# Reading a Minibinder Against a PsbP C-Terminal Domain-Containing Protein

The target is the PsbP C-terminal domain-containing protein from Desulfomonile tiedjei.

Target sequence: MTRATFLIIILSIVLSGTASGQDGFSKYADPAGRFTFDYPTSMTLKTAGENEIKIFHPGATLRISVFIQERQKKGPVTAETIADLFRKLKQEMKNSSVLEEGKIKGLDGTQGYTIFLYKDHRGLQLVQLVQYYIAEERVLQMVISDRTEGFKNLEKVIRKIHNSLKILKPSLK

Starting binder, a minibinder of 74 residues: DDDDFEVPFDEGVERTEENLQDMINFLRLFIGIVEFTLEQLPDKKERLERFIDWLKANVAKYQAELDRLRAAAQ

Structure prediction before any mutation:
């Protein structure tokens, strides 16, 4: 009785923690004012320097990563070179199933998203939503990934995260 | 799929210390993106590792050029 009750209470506390938010979402606002997005309140956000954000929950397989690189407007890396590198990455992932592709409304620059399924020869399936924004001043990539069943179960949540990304236009003063 | 293809440095940009460092920093960021992809798609390990090695070779080339520039400036 006492040990079984204790284990049930511990499990309930952990599960309650994962579903704690009333509105369910928190807003991440980039400290430099460059972009915002929403993420589930129950998830942990960690920053790795200025260029990487990771969002995860220890009891779940859903993962979100954001990569940011500031660019010099007259720097040595052109938008064409960046697009070629992403094309090469896509080629190296050859035989991944593309489930969906599209554009994301933005201010300026090249942006899009891809949702793809990778299935190995033994049936383990992963689903990854990759979206990117390429402009003169910065490159931003957001990756949302889960196992196929997790992606299906959380699709509305994942779509809300994906659609919440806003690239902010610099204010003129 | 030419294995000898280099990541181009824009010909219209001067190869200053600052600009060489900017190229290196970008390549290292892109390596991080490929490494993240490898973690998510381990069945593509060999292909993605070759891509990483190619990117690292480009970093090494630009780093060597930067080192020579710094040595010349003393």
């Amino acid at each position: 009785m006492t040990r079984a009750t204790f284990l049930i209470i511990i499990l309930s506390i952990v599960l309650s923690g994962t579903a704690s938010g009333q509105d369910g979402f928190s807003k991440y606002a980039d400290p430099a004012g460059r972009f915002t997005f929403d993420y589930p309140t129950s998830m942990t956000l960690k920053t790795a320097g200025e260029n990487e954000i990771k969002i995860f929950h220890p009891g779940a397989t859903l993962r979100i990563s954001v990569f940011i690189q500031e660019r010099q407007k007259k720097g040595p890396v052109t938008a064409e070179t960046i697009a070629d590198l992403f094309r090469k990455l896509k080629q190296e992932m050859k035989n991944s199933s593309v489930l969906e592709e599209g554009k994301i409304k933005g201010l300026d620059g090249t942006q899009g998203y891809t949702i793809f399924l990778y299935k190995d020869h033994r049936g383990l399936q992963l689903v990854q939503l990759v979206q990117y924004y390429i402009a003169e001043e910065r490159v931003l990539q957001m990756v949302i990934s889960d196992r196929t069943e997790g992606f299906k179960n959380l699709e509305k949540v994942i779509r809300k995260i994906h659609n919440s990304l806003k690239i902010l236009k610099p204010s003129l003063k | 799929d030419d294995d000898d293809f280099e990541v181009p440095f824009d010909e219209g940009v001067e190869r200053t210390e600052e600009n060489l460092q900017d190229m290196i920093n970008f390549l290292r960021l892109f390596i991080g993106i490929v490494e993240f992809t490898l973690e998510q798609l381990p069945d593509k390990k060999e292909r993605l590792e070759r891509f990483i090695d190619w990117l690292k070779a480009n970093v090494a080339k630009y780093q060597a050029e930067l080192d020579r520039l710094r040595a010349a400036a003393q």

The structures and the binding outcomes below are all computed predictions; none has been measured.

## 1. F to M at position 36, T to S at position 37

Does the variant with F to M at position 36 and T to S at position 37, both in the binder's first helix, still hold onto the target as well as before?

Prediction: No, it holds on less well. The starting design remains the best design so far.

Binder F36 rests against target S65 and V143, and T37 against target M93. M36 has no lasting contact, and S37 only grazes L89 and M93. A likely reason is that methionine lacks the flat aromatic ring and serine is smaller than threonine. The mutations come together, so neither can be blamed alone.

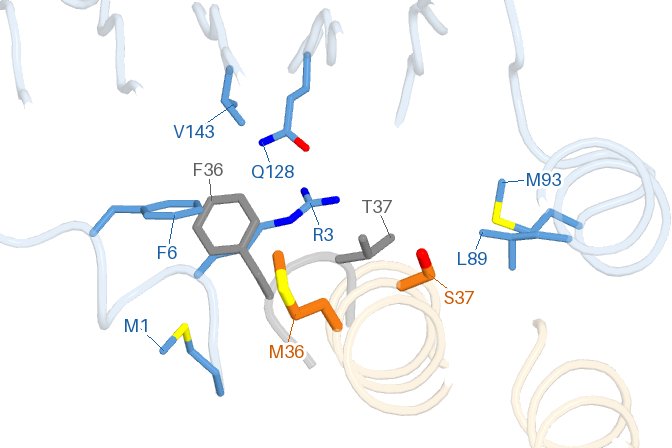
F to M at position 36 and T to S at position 37, near target L89, M93, Q128 and V143, with the old side chains gray, the new ones orange and the target's residues blue. The close-ups each come from a single predicted structure, whose polar contacts are dashed; the text goes by what most predictions agree on, which may be fewer bonds.

## 2. F to Y at position 26, I to F at position 33

What do F to Y at position 26 and I to F at position 33, both in the first helix, do to the binder's affinity for the target?

Prediction: They raise it. This variant becomes the best design so far.

F26 already touches target V77, I82 and L85. Y26 keeps all three, adds F67 and Q141, and hydrogen-bonds to Q141. I33 sits on F67 and Q141, while F33 reaches F86, L89 and V143. Plausibly, tyrosine's hydroxyl suits a spot that is greasy with a polar edge, and the larger phenylalanine fills more space. Their shares can't be separated.

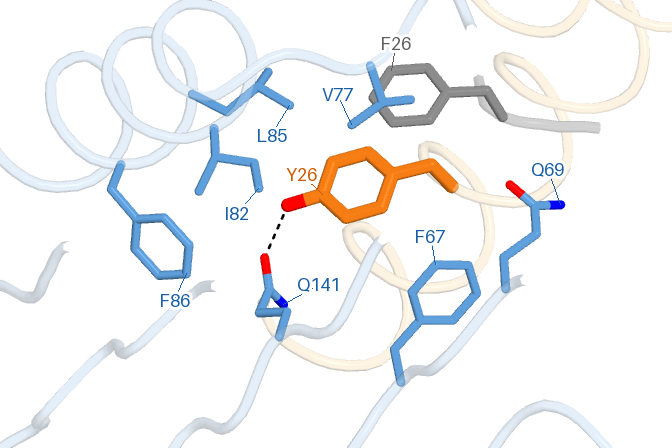
F to Y at position 26, with target F67, V77, I82, L85 and Q141.

## 3. P to R at position 8, F to Q at position 51

Could I trouble you to assess whether P to R at position 8, in the loop before the first helix, and F to Q at position 51, in the second helix, turn this into a better or a worse binder?

Prediction: A much worse binder. The best design so far stays in place.

P8 only brushes target P76, T81 and D84, whereas F51 is well packed against K88, L89 and E92. With both mutations, the model no longer places either residue reliably at the interface. One inference is that polar glutamine is a poor replacement for a greasy ring beside L89, though R8 may also contribute.

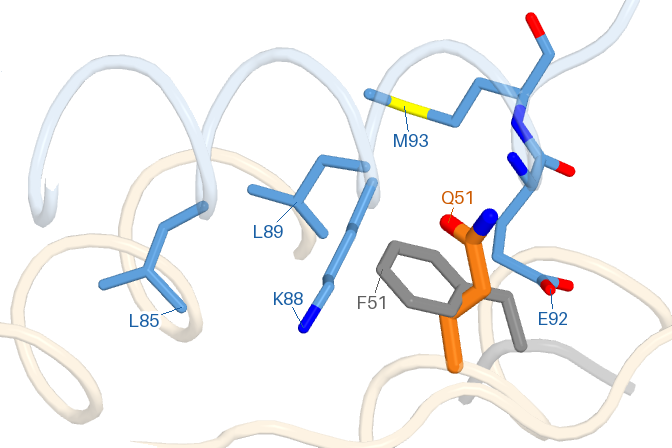
F to Q at position 51, with target L85, K88, L89 and E92.

## 4. F to L at position 30, D to E at position 43

Suppose F to L at position 30, in the first helix, and D to E at position 43, in the loop between the helices, were present. Would this become a poorer binder of the target?

Prediction: Yes, a far poorer one. The variant is set aside.

The direct contacts barely change. L30 still touches target L85 and F86, and E43 still lies against D120, a residue of the same charge. The binder's pose shifts, however, and D10 loses its salt bridge with target K74. Those contacts don't fully explain so large a predicted drop.

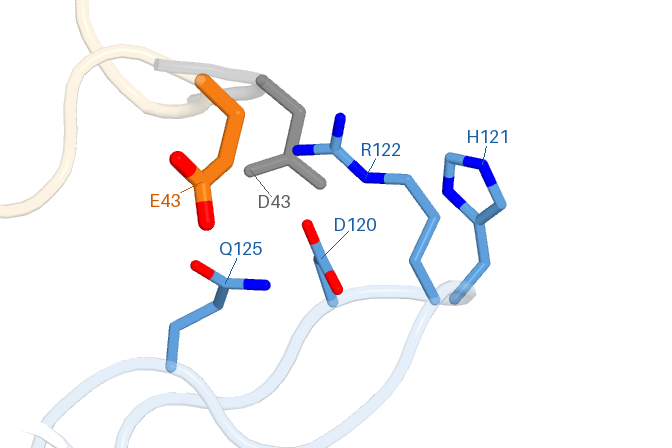
D to E at position 43, with target D120, H121, R122 and Q125.

## 5. K to Q at position 44, W to R at position 54

Predict the outcome of K to Q at position 44, in the loop between the helices, and W to R at position 54, in the second helix, on complex formation with the target.

Prediction: Complex formation is favoured. The variant becomes the best design so far.

K44 touches target M93. Q44 keeps that contact, adds K94, and its side chain hydrogen-bonds to K94's backbone. W54 gives up its packing on L85 and K88, but R54 forms a salt bridge with E92. Opposite charges offer a reasonable explanation at position 54, though the gain belongs to the pair.

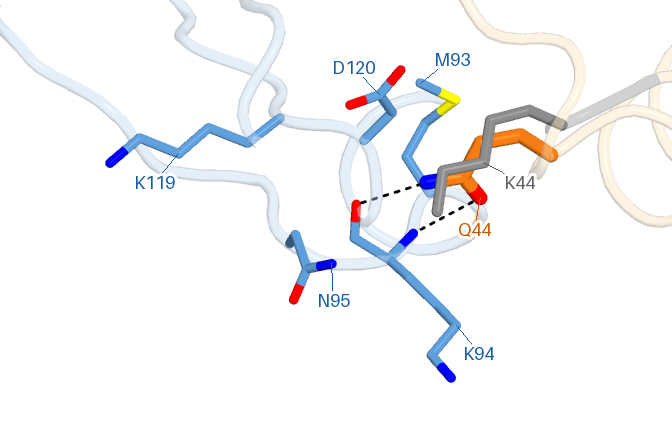
K to Q at position 44, with target M93, K94, K119 and D120.

## 6. D to Y at position 22, Y to F at position 26

What happens to binding of the target when the binder carries D to Y at position 22 and Y to F at position 26, both in the first helix?

Prediction: Binding probably deteriorates. The best design so far keeps D22 and Y26.

Y22 gains contacts with target E70, R71 and V77, but loses D22's hydrogen bond to Q69. F26 keeps V77, I82 and L85 but gives up F67 and Q141, including the side-chain hydrogen bond to Q141. Phenylalanine has no hydroxyl, which may matter here; the added contacts at Y22 evidently don't compensate.

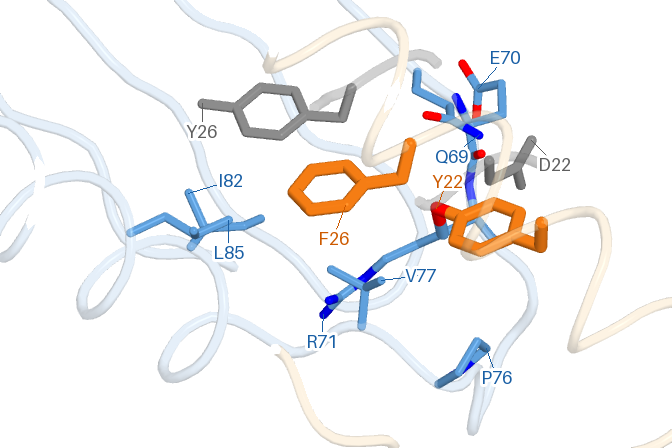
D to Y at position 22 and Y to F at position 26, with target Q69, R71, P76, V77, I82 and L85.

## 7. Y to T at position 26, Q to Y at position 40

Does the variant with Y to T at position 26 and Q to Y at position 40, near the start and end of the first helix, still hold onto the target as well as before?

Prediction: No, it holds on far less well. Neither mutation is carried forward.

T26 keeps only a faint touch on target I82. Y40, meanwhile, packs on R63, L126 and S145, and its side chain hydrogen-bonds to the backbone of T61, R63 and S145. More contacts at one position do not rescue the variant, perhaps because threonine is too small to fill tyrosine's place.

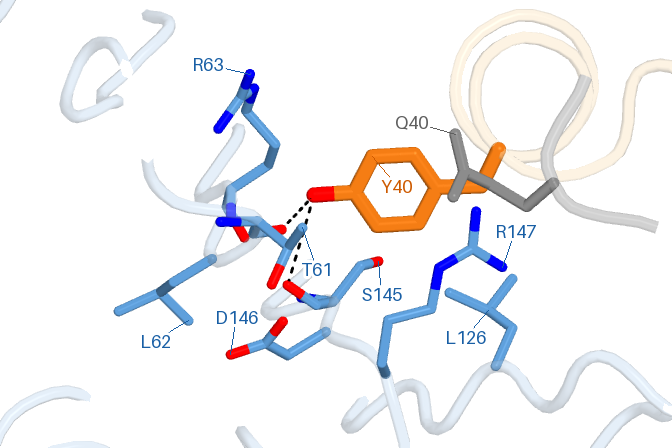
Q to Y at position 40, with target T61, R63, L126, S145 and R147.

## 8. Y to R at position 26, L to R at position 29

What do Y to R at position 26 and L to R at position 29, both in the first helix, do to the binder's affinity for the target?

Prediction: They lower it sharply. The best design so far is unchanged.

R26 keeps V77 and hydrogen-bonds to target Q69, but loses F67, I82, L85 and Q141. R29 stays on F67 and gains a salt bridge with E52. A new charge pair is therefore not enough; a charged side chain probably suits the greasy surroundings of position 26 poorly.

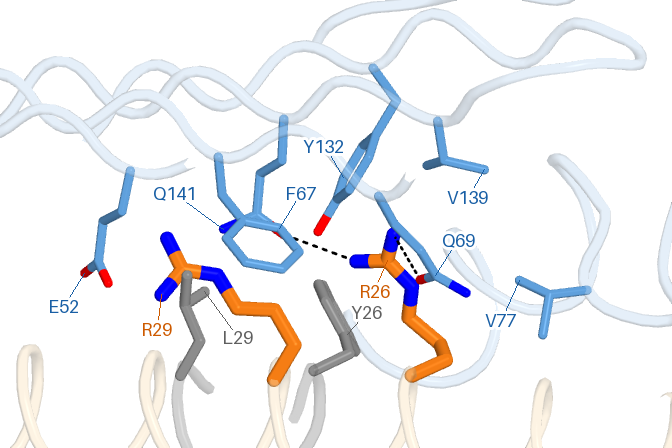
Y to R at position 26 and L to R at position 29, with target E52, F67, Q69, V77 and Q141.

## 9. F to K at position 33, L to H at position 41

Could I trouble you to assess whether F to K at position 33, in the first helix, and L to H at position 41, in the loop after it, turn this into a better or a worse binder?

Prediction: A much worse binder. F33 and L41 stay.

F33 packs against target F86, L89, Q128 and V143; K33 keeps F86, picks up F67 and loses the rest. H41 holds M93 and Y118 but swaps L126 for D120. Charged lysine is probably a poor match for the greasy patch, though the histidine's share is unknown.

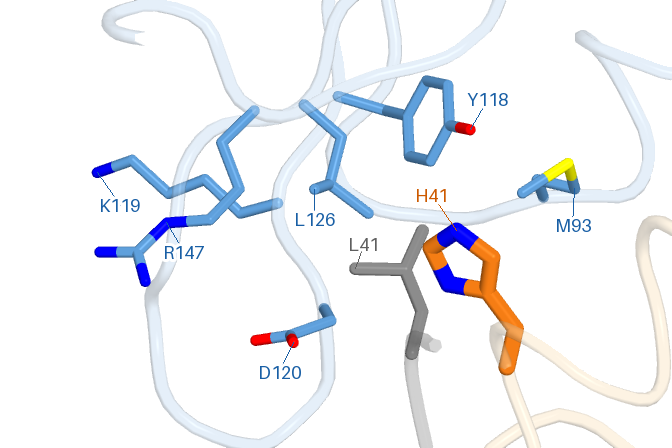
L to H at position 41, with target M93, Y118, D120 and L126.

## 10. F to R at position 33, P to Y at position 42

Suppose F to R at position 33, in the first helix, and P to Y at position 42, in the loop between the helices, were present. Would this become a poorer binder of the target?

Prediction: Yes, a far poorer one. The best design so far still stands.

P42 has no lasting target contact to lose, while F33 has four. With the mutations, neither new residue has a placement that can be trusted. As with lysine, arginine's charge is a plausible problem beside F86, L89 and V143, but Y42 is not cleared of blame.

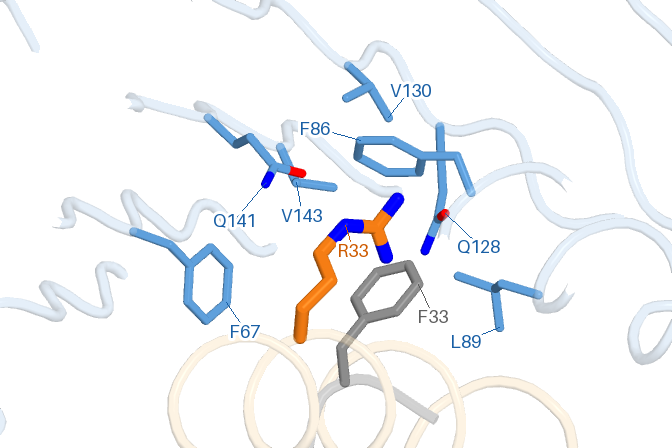
F to R at position 33, with target F86, L89, Q128 and V143.

## 11. F to Q at position 5, Y to V at position 26

Predict the outcome of F to Q at position 5, in the leading loop, and Y to V at position 26, in the first helix, on complex formation with the target.

Prediction: Complex formation is strongly disfavoured. The variant goes no further.

F5 packs on target K88; Q5 instead makes a hydrogen bond to K88 through its backbone. V26 keeps only V77, and the whole pose shifts. Valine is greasy but small, so it probably cannot span the space that tyrosine covers.

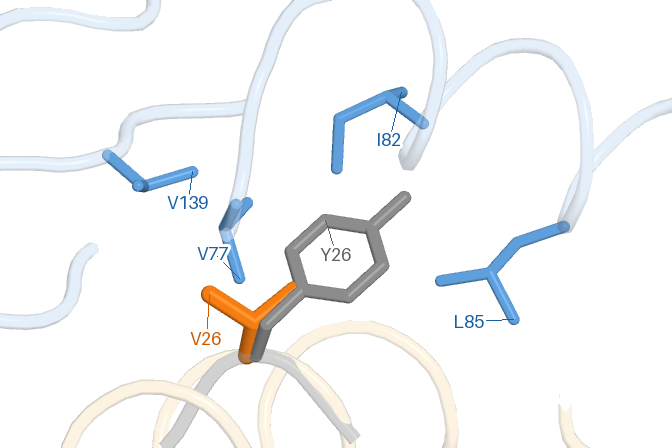
Y to V at position 26, with the old binder laid onto the new pose and target V77, I82, L85 and V139 drawn.

## 12. P to D at position 8, D to E at position 22

What happens to binding of the target when the binder carries P to D at position 8, in the leading loop, and D to E at position 22, in the first helix?

Prediction: Binding probably improves. This variant becomes the best design so far.

Position 8 has no lasting contact before or after. D22 touches target Q69 and P76; E22 keeps both, adds G75 and V77, forms a salt bridge with R71 and hydrogen-bonds to V77's backbone. Glutamate's longer acidic side chain may explain the new reach, although the mutations were not separated.

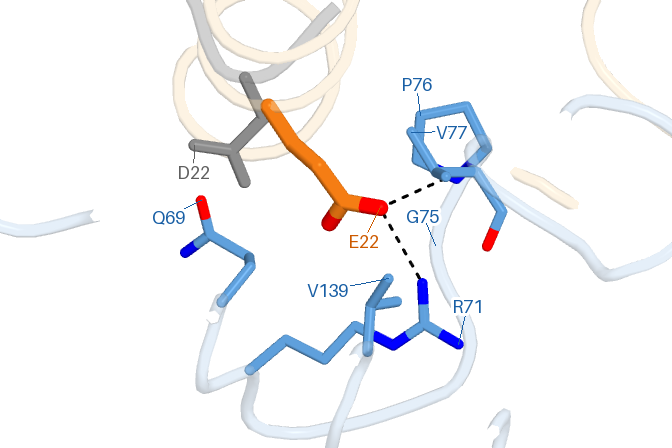
D to E at position 22, with target Q69, R71, G75, P76 and V77.

## 13. F to L at position 30, F to Y at position 51

Does the variant with F to L at position 30, in the first helix, and F to Y at position 51, in the second, still hold onto the target as well as before?

Prediction: No, it holds on far less well. Both phenylalanines stay.

L30 still touches target L85, F86 and L89, just as F30 does. Y51 keeps E92 but loses K88 and L89. Tyrosine's added polarity may be unwelcome at position 51, but the pairing leaves that uncertain.

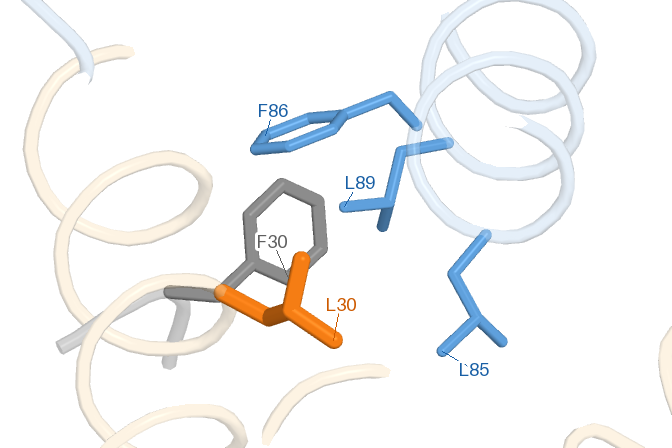
F to L at position 30, with target L85, F86 and L89.

## 14. M to D at position 23, F to L at position 51

What do M to D at position 23, in the first helix, and F to L at position 51, in the second, do to the binder's affinity for the target?

Prediction: They lower it sharply. The best design so far is kept.

D23 still touches target P76, as M23 does. L51 stays on L89 and E92 but loses K88. Leucine is smaller and has no ring, which may weaken the packing; the new charge at position 23 could also contribute.

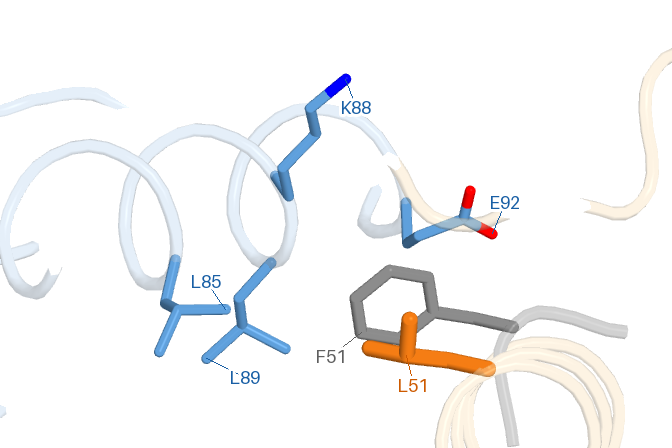
F to L at position 51, with target L85, K88, L89 and E92.

## 15. D to W at position 4, Y to A at position 26

Could I trouble you to assess whether D to W at position 4, in the leading loop, and Y to A at position 26, in the first helix, turn this into a better or a worse binder?

Prediction: A much worse binder. Y26 remains in the best design so far.

W4 gains target L89 and E92 but loses D4's backbone hydrogen bond to K88. A26 retains only V77, and the pose shifts. Alanine's tiny side chain probably leaves much of tyrosine's space empty.

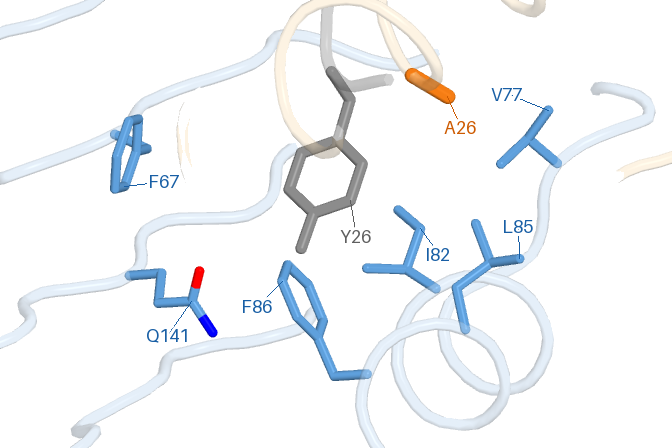
Y to A at position 26, with target F67, V77, I82, L85 and Q141.

## 16. F to Q at position 5, Y to D at position 26

Suppose F to Q at position 5, in the leading loop, and Y to D at position 26, in the first helix, were present. Would this become a poorer binder of the target?

Prediction: Yes, a far poorer one. The variant is not carried forward.

F5's packing on target K88 and Y26's broad set of contacts both lack a dependable counterpart in the new model. Aspartate is small and charged, a doubtful fit among V77, I82 and L85.

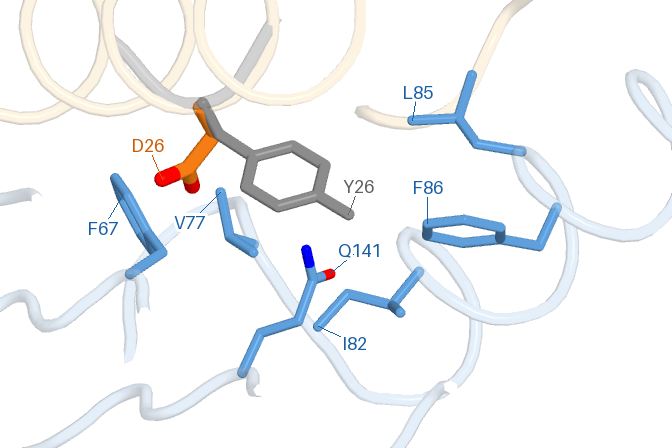
Y to D at position 26, laid onto the earlier design's pose, with target F67, V77, I82, L85 and Q141.

## What this target wants from a binder

The overall best is the design from variant 12, predicted to bind far better than the start.

Final binder: DDDDFEVDFDEGVERTEENLQEMINYLRLFIGFVEFTLEQLPDQKERLERFIDRLKANVAKYQAELDRLRAAAQ

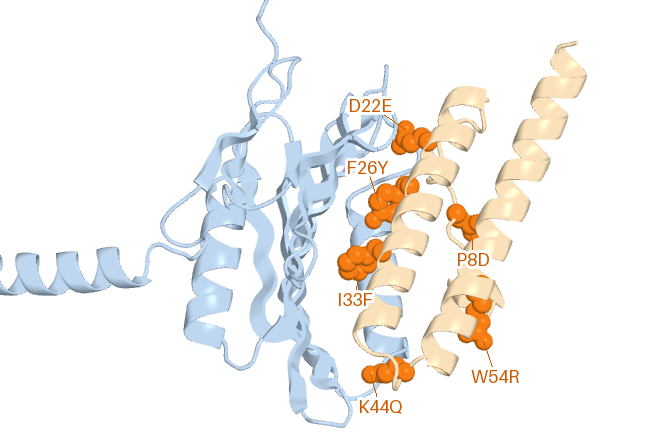
The whole final complex, with the target pale blue, the binder pale orange and the side chains that differ from the start as orange spheres.

The predictions favor a broad aromatic face on the binder's first helix. Position 26 appears to want tyrosine, large enough to cover V77, I82 and L85 and polar enough to bond with Q141. Small or charged replacements all fare far worse, always alongside another mutation. Position 33 favors phenylalanine against F86, L89 and V143; lysine and arginine are best avoided.

F30 and F51 also look worth keeping, with less certainty about why: leucine at position 30 preserves the contacts yet appears only in much weaker variants, and every replacement at position 51 came with a partner.

Around this greasy core, polar and charged groups help when they meet a suitable partner: E22 with R71, R54 with E92, and Q44 with the backbone of K94. But the predictions also warn against counting contacts alone. New bonds at positions 29 and 40 accompany large losses when Y26 is gone, so a sensible plan protects the core first and tunes its edges afterwards.